# An antibody Fv against an iron-sulfur cluster assembly accessory protein

A glutamate in a loop just beyond a helix, touched by both chains of the starting Fv, marked the site on the target, an iron-sulfur cluster assembly accessory protein from Gammaproteobacteria. Structures and binding outcomes alike came from computer modelling and scoring, not from experiments.

Target: MFQVTENAATQILKAAEQGEMTELALRLAPHCLADGSIEYNKMGFDKIMDDDVLIHTEGVDIVFKPVYKELLEGAIMDFVEIEEGNPSFIFINPNDPNYVPPKSNKSQTPPTDLSQTGV

Starting Fv: VH: QVQLVQSGAEVKKPGSSVKVSCKASGYTFTDFGISWVRQAPGQGLEYLGIIYPSDGYTNYNEKFKGRVTITADKSTSTAYMELSSLRSEDTAVYYCARTLNDMFKRPGSINVWGQGTMVTVSS VL: DVVMTQSPLSLPVTLGQPASISCRSSQSVRGVGSINFLYWFQQRPGQSPRRLIYKASKRDSGVPDRFSGSGSGTDFTLKISRVEAEDVGVYYCMQSLQYPVTFGQGTKLEIK

A model of the two together, with the target as the first chain:
Amino acid sequence: MFQVTENAATQILKAAEQGEMTELALRLAPHCLADGSIEYNKMGFDKIMDDDVLIHTEGVDIVFKPVYKELLEGAIMDFVEIEEGNPSFIFINPNDPNYVPPKSNKSQTPPTDLSQTGV
Amino acid sequence: QVQLVQSGAEVKKPGSSVKVSCKASGYTFTDFGISWVRQAPGQGLEYLGIIYPSDGYTNYNEKFKGRVTITADKSTSTAYMELSSLRSEDTAVYYCARTLNDMFKRPGSINVWGQGTMVTVSS
Amino acid sequence: DVVMTQSPLSLPVTLGQPASISCRSSQSVRGVGSINFLYWFQQRPGQSPRRLIYKASKRDSGVPDRFSGSGSGTDFTLKISRVEAEDVGVYYCMQSLQYPVTFGQGTKLEIK
Repeated sequence: MFQVTENAATQILKAAEQGEMTELALRLAPHCLADGSIEYNKMGFDKIMDDDVLIHTEGVDIVFKPVYKELLEGAIMDFVEIEEGNPSFIFINPNDPNYVPPKSNKSQTPPTDLSQTGV
Repeated sequence: QVQLVQSGAEVKKPGSSVKVSCKASGYTFTDFGISWVRQAPGQGLEYLGIIYPSDGYTNYNEKFKGRVTITADKSTSTAYMELSSLRSEDTAVYYCARTLNDMFKRPGSINVWGQGTMVTVSS
Repeated sequence: DVVMTQSPLSLPVTLGQPASISCRSSQSVRGVGSINFLYWFQQRPGQSPRRLIYKASKRDSGVPDRFSGSGSGTDFTLKISRVEAEDVGVYYCMQSLQYPVTFGQGTKLEIK
């Protein structure tokens, strides 16, 4: 089951309000790379579609296409400070064999997205 | 009250640089982006780029890439735009503008503008 | 870049009469959630721009209801039902679907 922490849910709702997108759900579209690591850089607010997997959790609506269900199984989305004063979304994902603990704030988080490798 | 207050007018020679400041107040500085837009005399609006102060992410209009640098100081709630290698065509009013934050760093709407800073480039 | 084209560029209007400004984009500005990432700004003489309309049709806070926006995709209109003296200025459309953010050329509204 995919999970969102209370910290991540709070920040998702804040971002929706501040972006004037409160009528939309958060869409996930993870991409598995050739080395088995997972990117999350194609997520964003979107309309709920009839063929989506819909998860309502912590007061937020999360959607993704069924093809992503296996990649997201057991993953946790969190919102934490990787660098002091610079919090970001991370994904703790057991399906990513290249997982490195999020304590390092240098090489594990792309500067423009929320991707994070595994647990 | 949300407010963006810019530094004063500047007169520059061709080939030099200018740095314009933008002090934000009345809101949480790290919750929004700051865009920079210019307006040449009698002309329309032209986008230079944006910074998101929360993590320092920037996006520059390709037309100005290499000449424009946008920075932010979270401790003073101030954004800066520096334009180098100035030409007479860079004579314009330069605005900073508060931009809605898409947490995915996509473009957002502008909902508050600074008062503008006139930069004149003449030999 | 998405090119935004306004017409007319100059709009003399009799006080109390309606005004209409067109904005066309070189490609659709309709994005996620069927949202039109299209905005209208007013710049009064000597002032900074002020947002009037967001998402093509929604009035910003404090904007009089004589202002309305409509359109979808590539073709948009700003209307003023009865022009007042305070409406003098330049009106810009803007798209924020993709970088760089781009503006129309502006429409100068004057009282004739």

Numbering is sequential along each chain, with binder residues marked VH or VL. The glutamate, target Glu20, initially formed a salt bridge with VL Arg51. VH Asp31 engaged target Lys14 and Gln18 on the helix, while VH Met103 and Phe104 covered a hydrophobic patch including target Leu26, Met43, Phe45 and Phe89. Each step modified the best design so far, called the parent sequence.

## CDR-H3 and neighbouring loops

Step 1 made VH N101L, replacing an asparagine that grazed target Ala15, Gln18 and Gly19. The variant ranked lower than the parent sequence. It gave no reliable pose from which to read a cause.

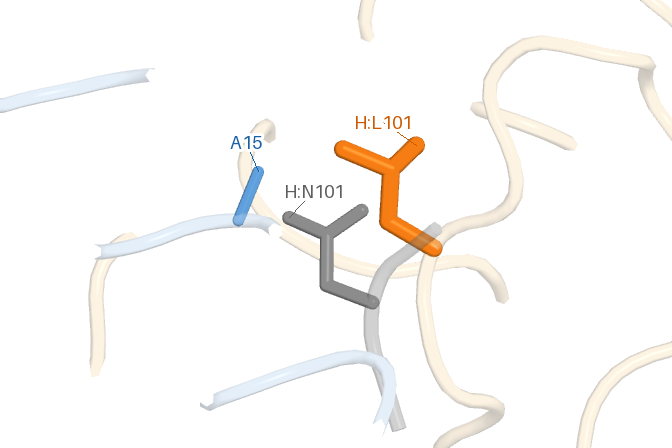
VH N101L beside target Ala15, with the old side chain gray, the new one orange and the target blue. Only one of the repeated predictions is pictured each time, with dashes for its possible hydrogen bonds; the text follows the consensus of the predictions, so the two can differ.

Step 2 combined VH P53I/N101I/R106P. VH Pro53 had no lasting contact, Asn101 skimmed the target helix, and Arg106 brushed target Phe45. This set was inferior by the score and could not be placed confidently. Removing one proline and adding another may have distorted the loops.

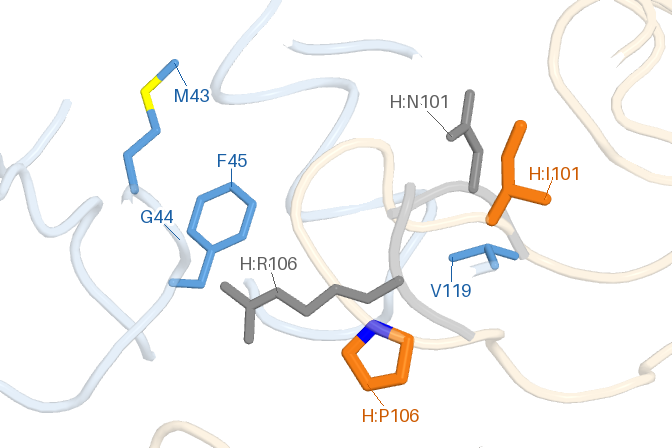
VH N101I/R106P with target Met43, Gly44, Phe45 and Val119.

Step 3 joined VH M103L/K105H to VL V32I. VH Met103 lay against target Ala15, Phe45 and Phe89, VH Lys105 had no steady partner, and VL Val32 just reached target Phe45 and Asp46. The changes were expected to hurt binding. No dependable pose emerged, although branched leucine might fit the patch less well than flexible methionine.

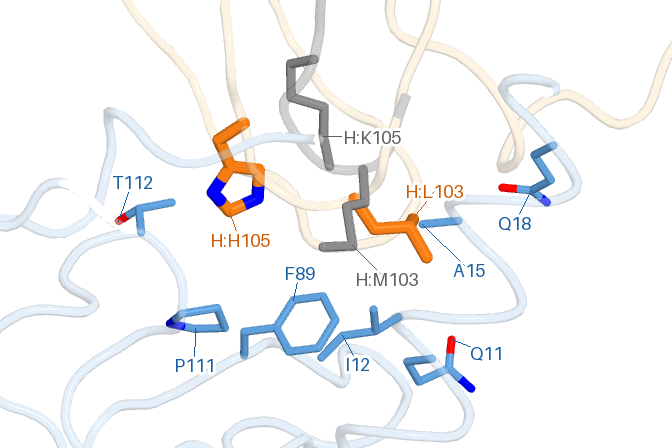
VH M103L/K105H with target residues including Ala15, Gln18 and Phe89.

Step 4 paired VH N101L with VL V32I/F37L. VH Asn101 and VL Val32 made only glancing contacts, whereas VL Phe37 rested on target Met21. The combination ranked higher and became the parent sequence.

In a shifted pose, VH Leu101 packed against target Gln18, and their backbones shared a hydrogen bond. VL Ile32 met target Lys42 and Met43, while VL Leu37 had no stable contact. VL Ser34 gained hydrogen bonds to target Asp46, and VL Ile35 reached target Lys47. Since VH N101L and VL V32I had each appeared in lower-ranked variants, the smaller VL Leu37 may have allowed the Fv to settle differently, but that change was never tested alone.

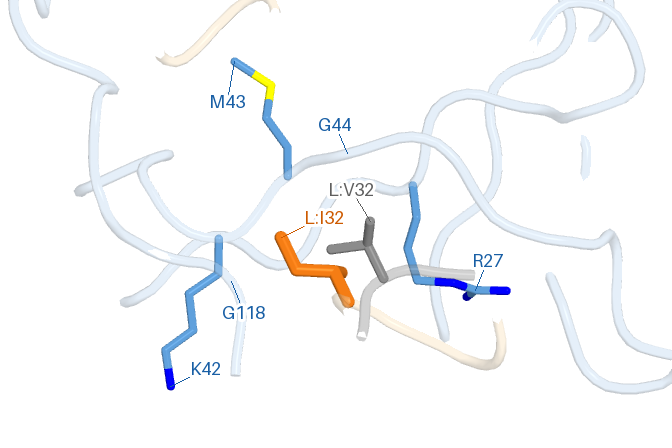
VL V32I near target Lys42, Met43 and Gly44, with the old binder laid onto the new pose.

## CDR-H3 between the helix and the strand

Step 5 tested VH K105H alone, at a lysine with no persistent target contact. The change was predicted to destabilize the complex. The pose was uncertain, and the contacts offered no explanation.

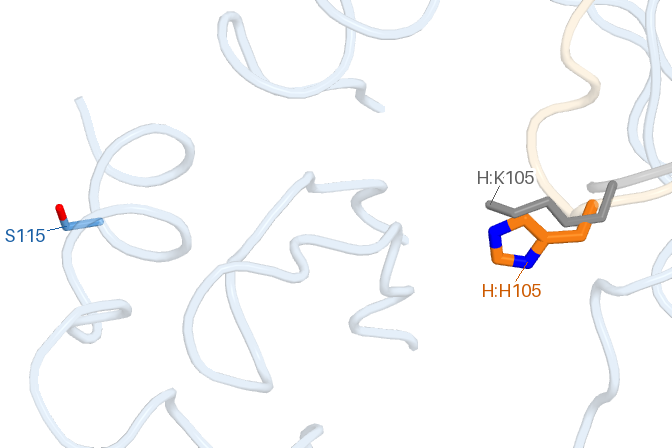
VH K105H near target Ser115.

Step 6 introduced VH R106S, where the arginine now hydrogen-bonded to the backbone of target Met43. The variant ranked far lower and had no trustworthy pose. Serine was probably too short to supply the same bond.

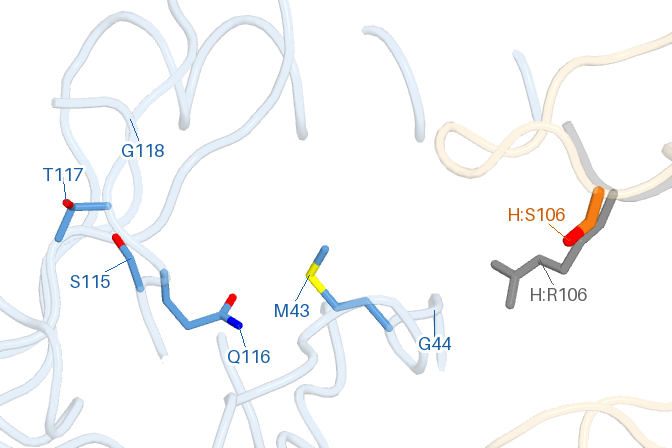
VH R106S with target Met43, Gly44 and Ser115 through Gly118.

In step 7, VH L100Y replaced a leucine lying against target Gly19 and Glu20. The result was far superior by the score and was carried forward. The tyrosine packed against target Gln18 and Gly19, while VH Met103 lost contact with target Phe45. A flat ring may suit the backbone exposed at a glycine, though the contacts did not explain so large a gain.

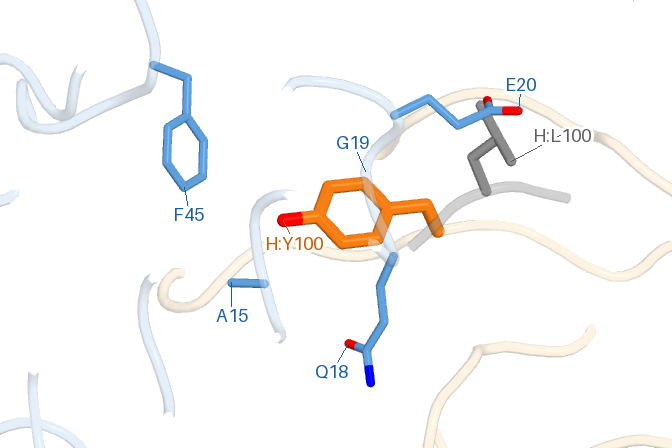
VH L100Y beside target Gln18, Gly19 and Glu20.

Step 8 made VH Y52K/Y100L/K105H. Of the old residues, only VH Tyr100 touched the target steadily, at Gln18 and Gly19. The set was expected to hurt binding greatly, and its pose was unresolved. It reversed step 7 and repeated step 5, so the effect of VH Y52K remained unknown.

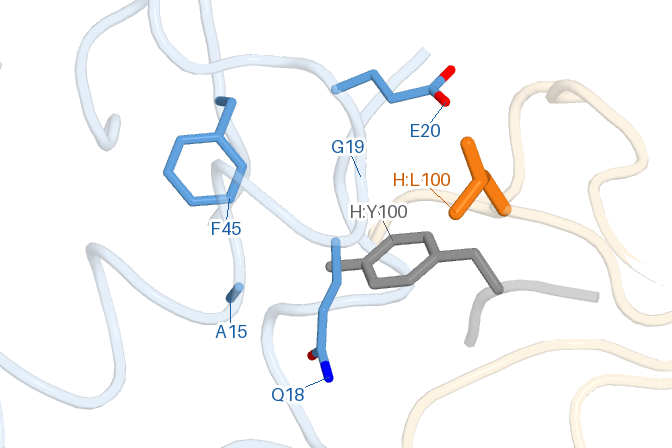
VH Y100L with target Ala15, Gln18, Gly19 and Glu20.

Step 9 combined VH Y100L/M103G with VL V101P. VH Tyr100 covered the helix end, VH Met103 contacted target Met43 and Phe89, and VL Val101 had no regular partner. This design was far inferior by the score, with no reliable placement. Besides the loss of the tyrosine, glycine probably left part of the hydrophobic patch uncovered.

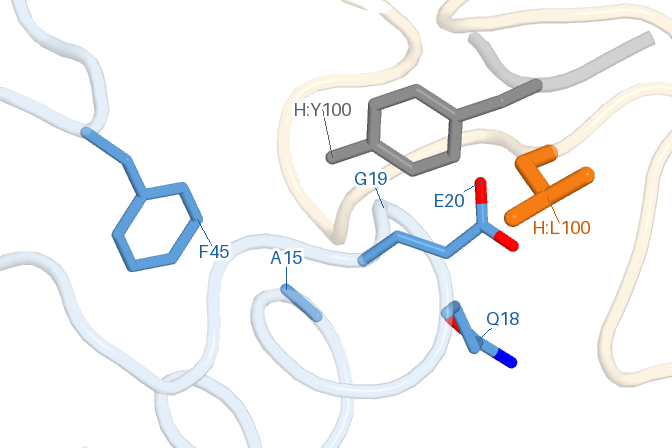
VH Y100L near target Gln18, Gly19 and Phe45.

## The polar contacts around the patch

Step 10 made VH D31I/M103L and VL K58R. VH Asp31 had a salt bridge to target Lys14 and a hydrogen bond to Gln18, VH Met103 sat on the patch, and VL Lys58 grazed target Glu23. The changes were predicted to destabilize the complex strongly. No convincing pose resulted. Isoleucine cannot make aspartate's polar bonds, a plausible cause that was not isolated.

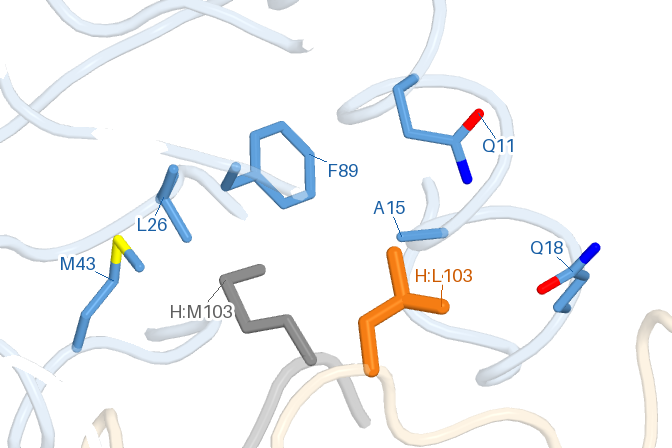
VH M103L among target Leu26, Met43 and Phe89, with the variant laid onto the earlier design's pose.

Step 11 changed a single residue, VH R106K, at an arginine that hydrogen-bonded to the backbones of target Asn41 and Met43. It ranked far below the parent sequence. The lysine held no steady contact, and the pose moved, bringing VH Tyr100 into a hydrogen bond with target Glu20. Together with step 6, this suggested that positive charge was insufficient, and that the position needed arginine's reach and branched hydrogen-bonding group.

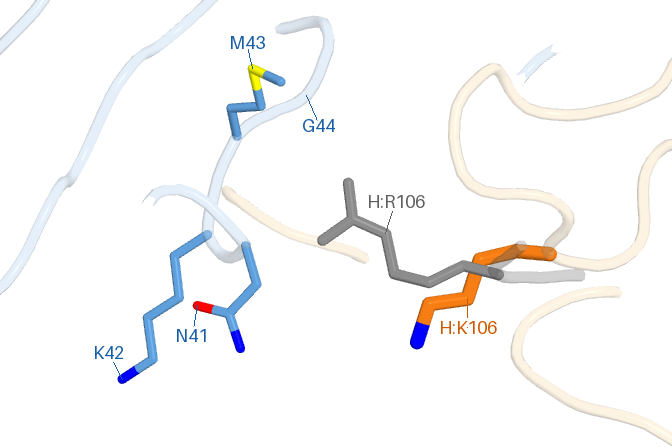
VH R106K beside target Asn41, Lys42, Met43 and Gly44.

Step 12 joined VH F32Y/Y100L to VL G33E. VH Phe32 and Tyr100 both leaned on target Gln18, the latter also on Gly19, and VL Gly33 brushed target Asp46. The combination was expected to hurt binding considerably. In an altered pose, VH Tyr32 still touched target Gln18, VH Leu100 spanned target Gln18 to Glu20, and VL Glu33 met target Arg27 and Asp46. Repulsion from that aspartate may have added to the cost of restoring leucine.

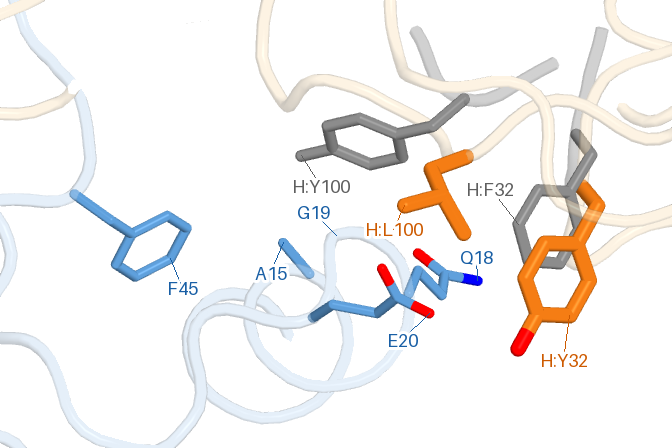
VH F32Y/Y100L with target Gln18, Gly19 and Glu20.

Step 13 made VH F32Y/Y100T and VL I32N. The two VH rings lay on the helix end, and VL Ile32 contacted target Lys42 and Gly44. This variant was superior by the score and became the parent sequence.

VH Thr100 packed against target Gly19 and Glu20, while VH Tyr32 and VL Asn32 touched the target only lightly. VH Leu101 regained its backbone bond with target Gln18, VH Met103 reached target Leu26, and VL Asp60 no longer sat close to the like-charged target Glu20. The benefit may have come from these indirect adjustments, and no single change could be credited.

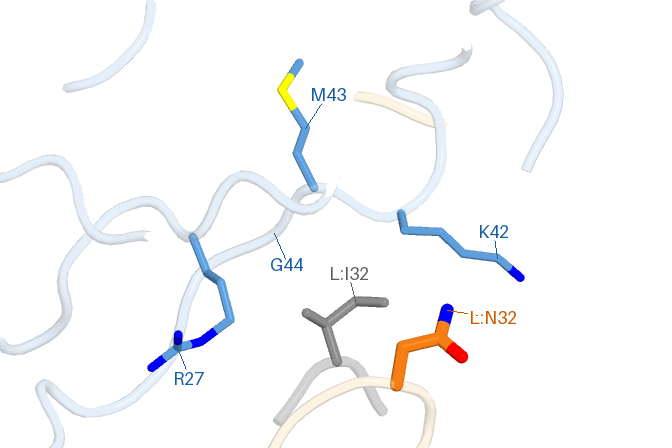
VL I32N near target Arg27, Lys42, Met43 and Gly44.

Step 14 combined VH D31T/R106Y with VL Y54N. VH Asp31 hydrogen-bonded to target Gln18, VH Arg106 held the target Met43 backbone and touched Val119, and VL Tyr54 skimmed target Glu20. The design ranked much lower. In the shifted pose, VL Asn54 bonded to target Glu20, but VH Thr31 hardly reached target Gln18 and VH Tyr106 had no stable partner. Losing the arginine probably contributed, as in steps 6 and 11.

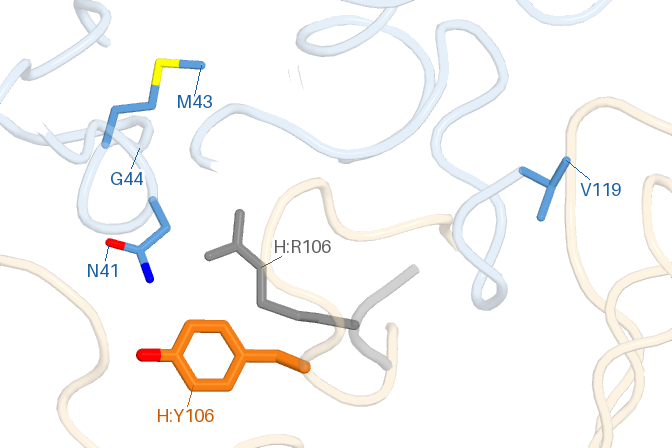
VH R106Y with target Asn41, Met43, Gly44 and Val119.

## The whole interface

The design from step 13 was the best overall and ranked far above the start. It carried VH F32Y/L100T/N101L and VL V32N/F37L, and its interface was predicted with confidence.

Final Fv: VH: QVQLVQSGAEVKKPGSSVKVSCKASGYTFTDYGISWVRQAPGQGLEYLGIIYPSDGYTNYNEKFKGRVTITADKSTSTAYMELSSLRSEDTAVYYCARTTLDMFKRPGSINVWGQGTMVTVSS VL: DVVMTQSPLSLPVTLGQPASISCRSSQSVRGNGSINLLYWFQQRPGQSPRRLIYKASKRDSGVPDRFSGSGSGTDFTLKISRVEAEDVGVYYCMQSLQYPVTFGQGTKLEIK

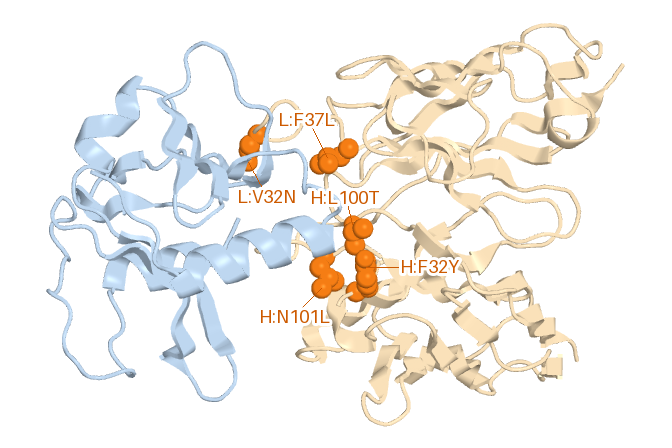
The final complex, with the target pale blue, the binder pale orange and side chains that differ from the start as orange spheres.

The predictions favored arginine at VH 106, bonding to the target backbone, and hydrophobic VH Met103 and Phe104 around target Met43. At the helix end, they favored VH Asp31 and Leu101 against target Gln18, the leucine only alongside VL changes. At VH 100, tyrosine outranked leucine, and threonine served well in combination.

On the polar rim, the preferred model paired VL Arg51 with target Glu20, VL Lys55 and Lys58 with target Glu23, and VL Ser34 with target Asp46. The predictions argued against replacing VH Arg106, even with lysine, and against histidine at VH 105. They also disfavored replacing VH Asp31 or Met103, although that evidence came only from combined changes.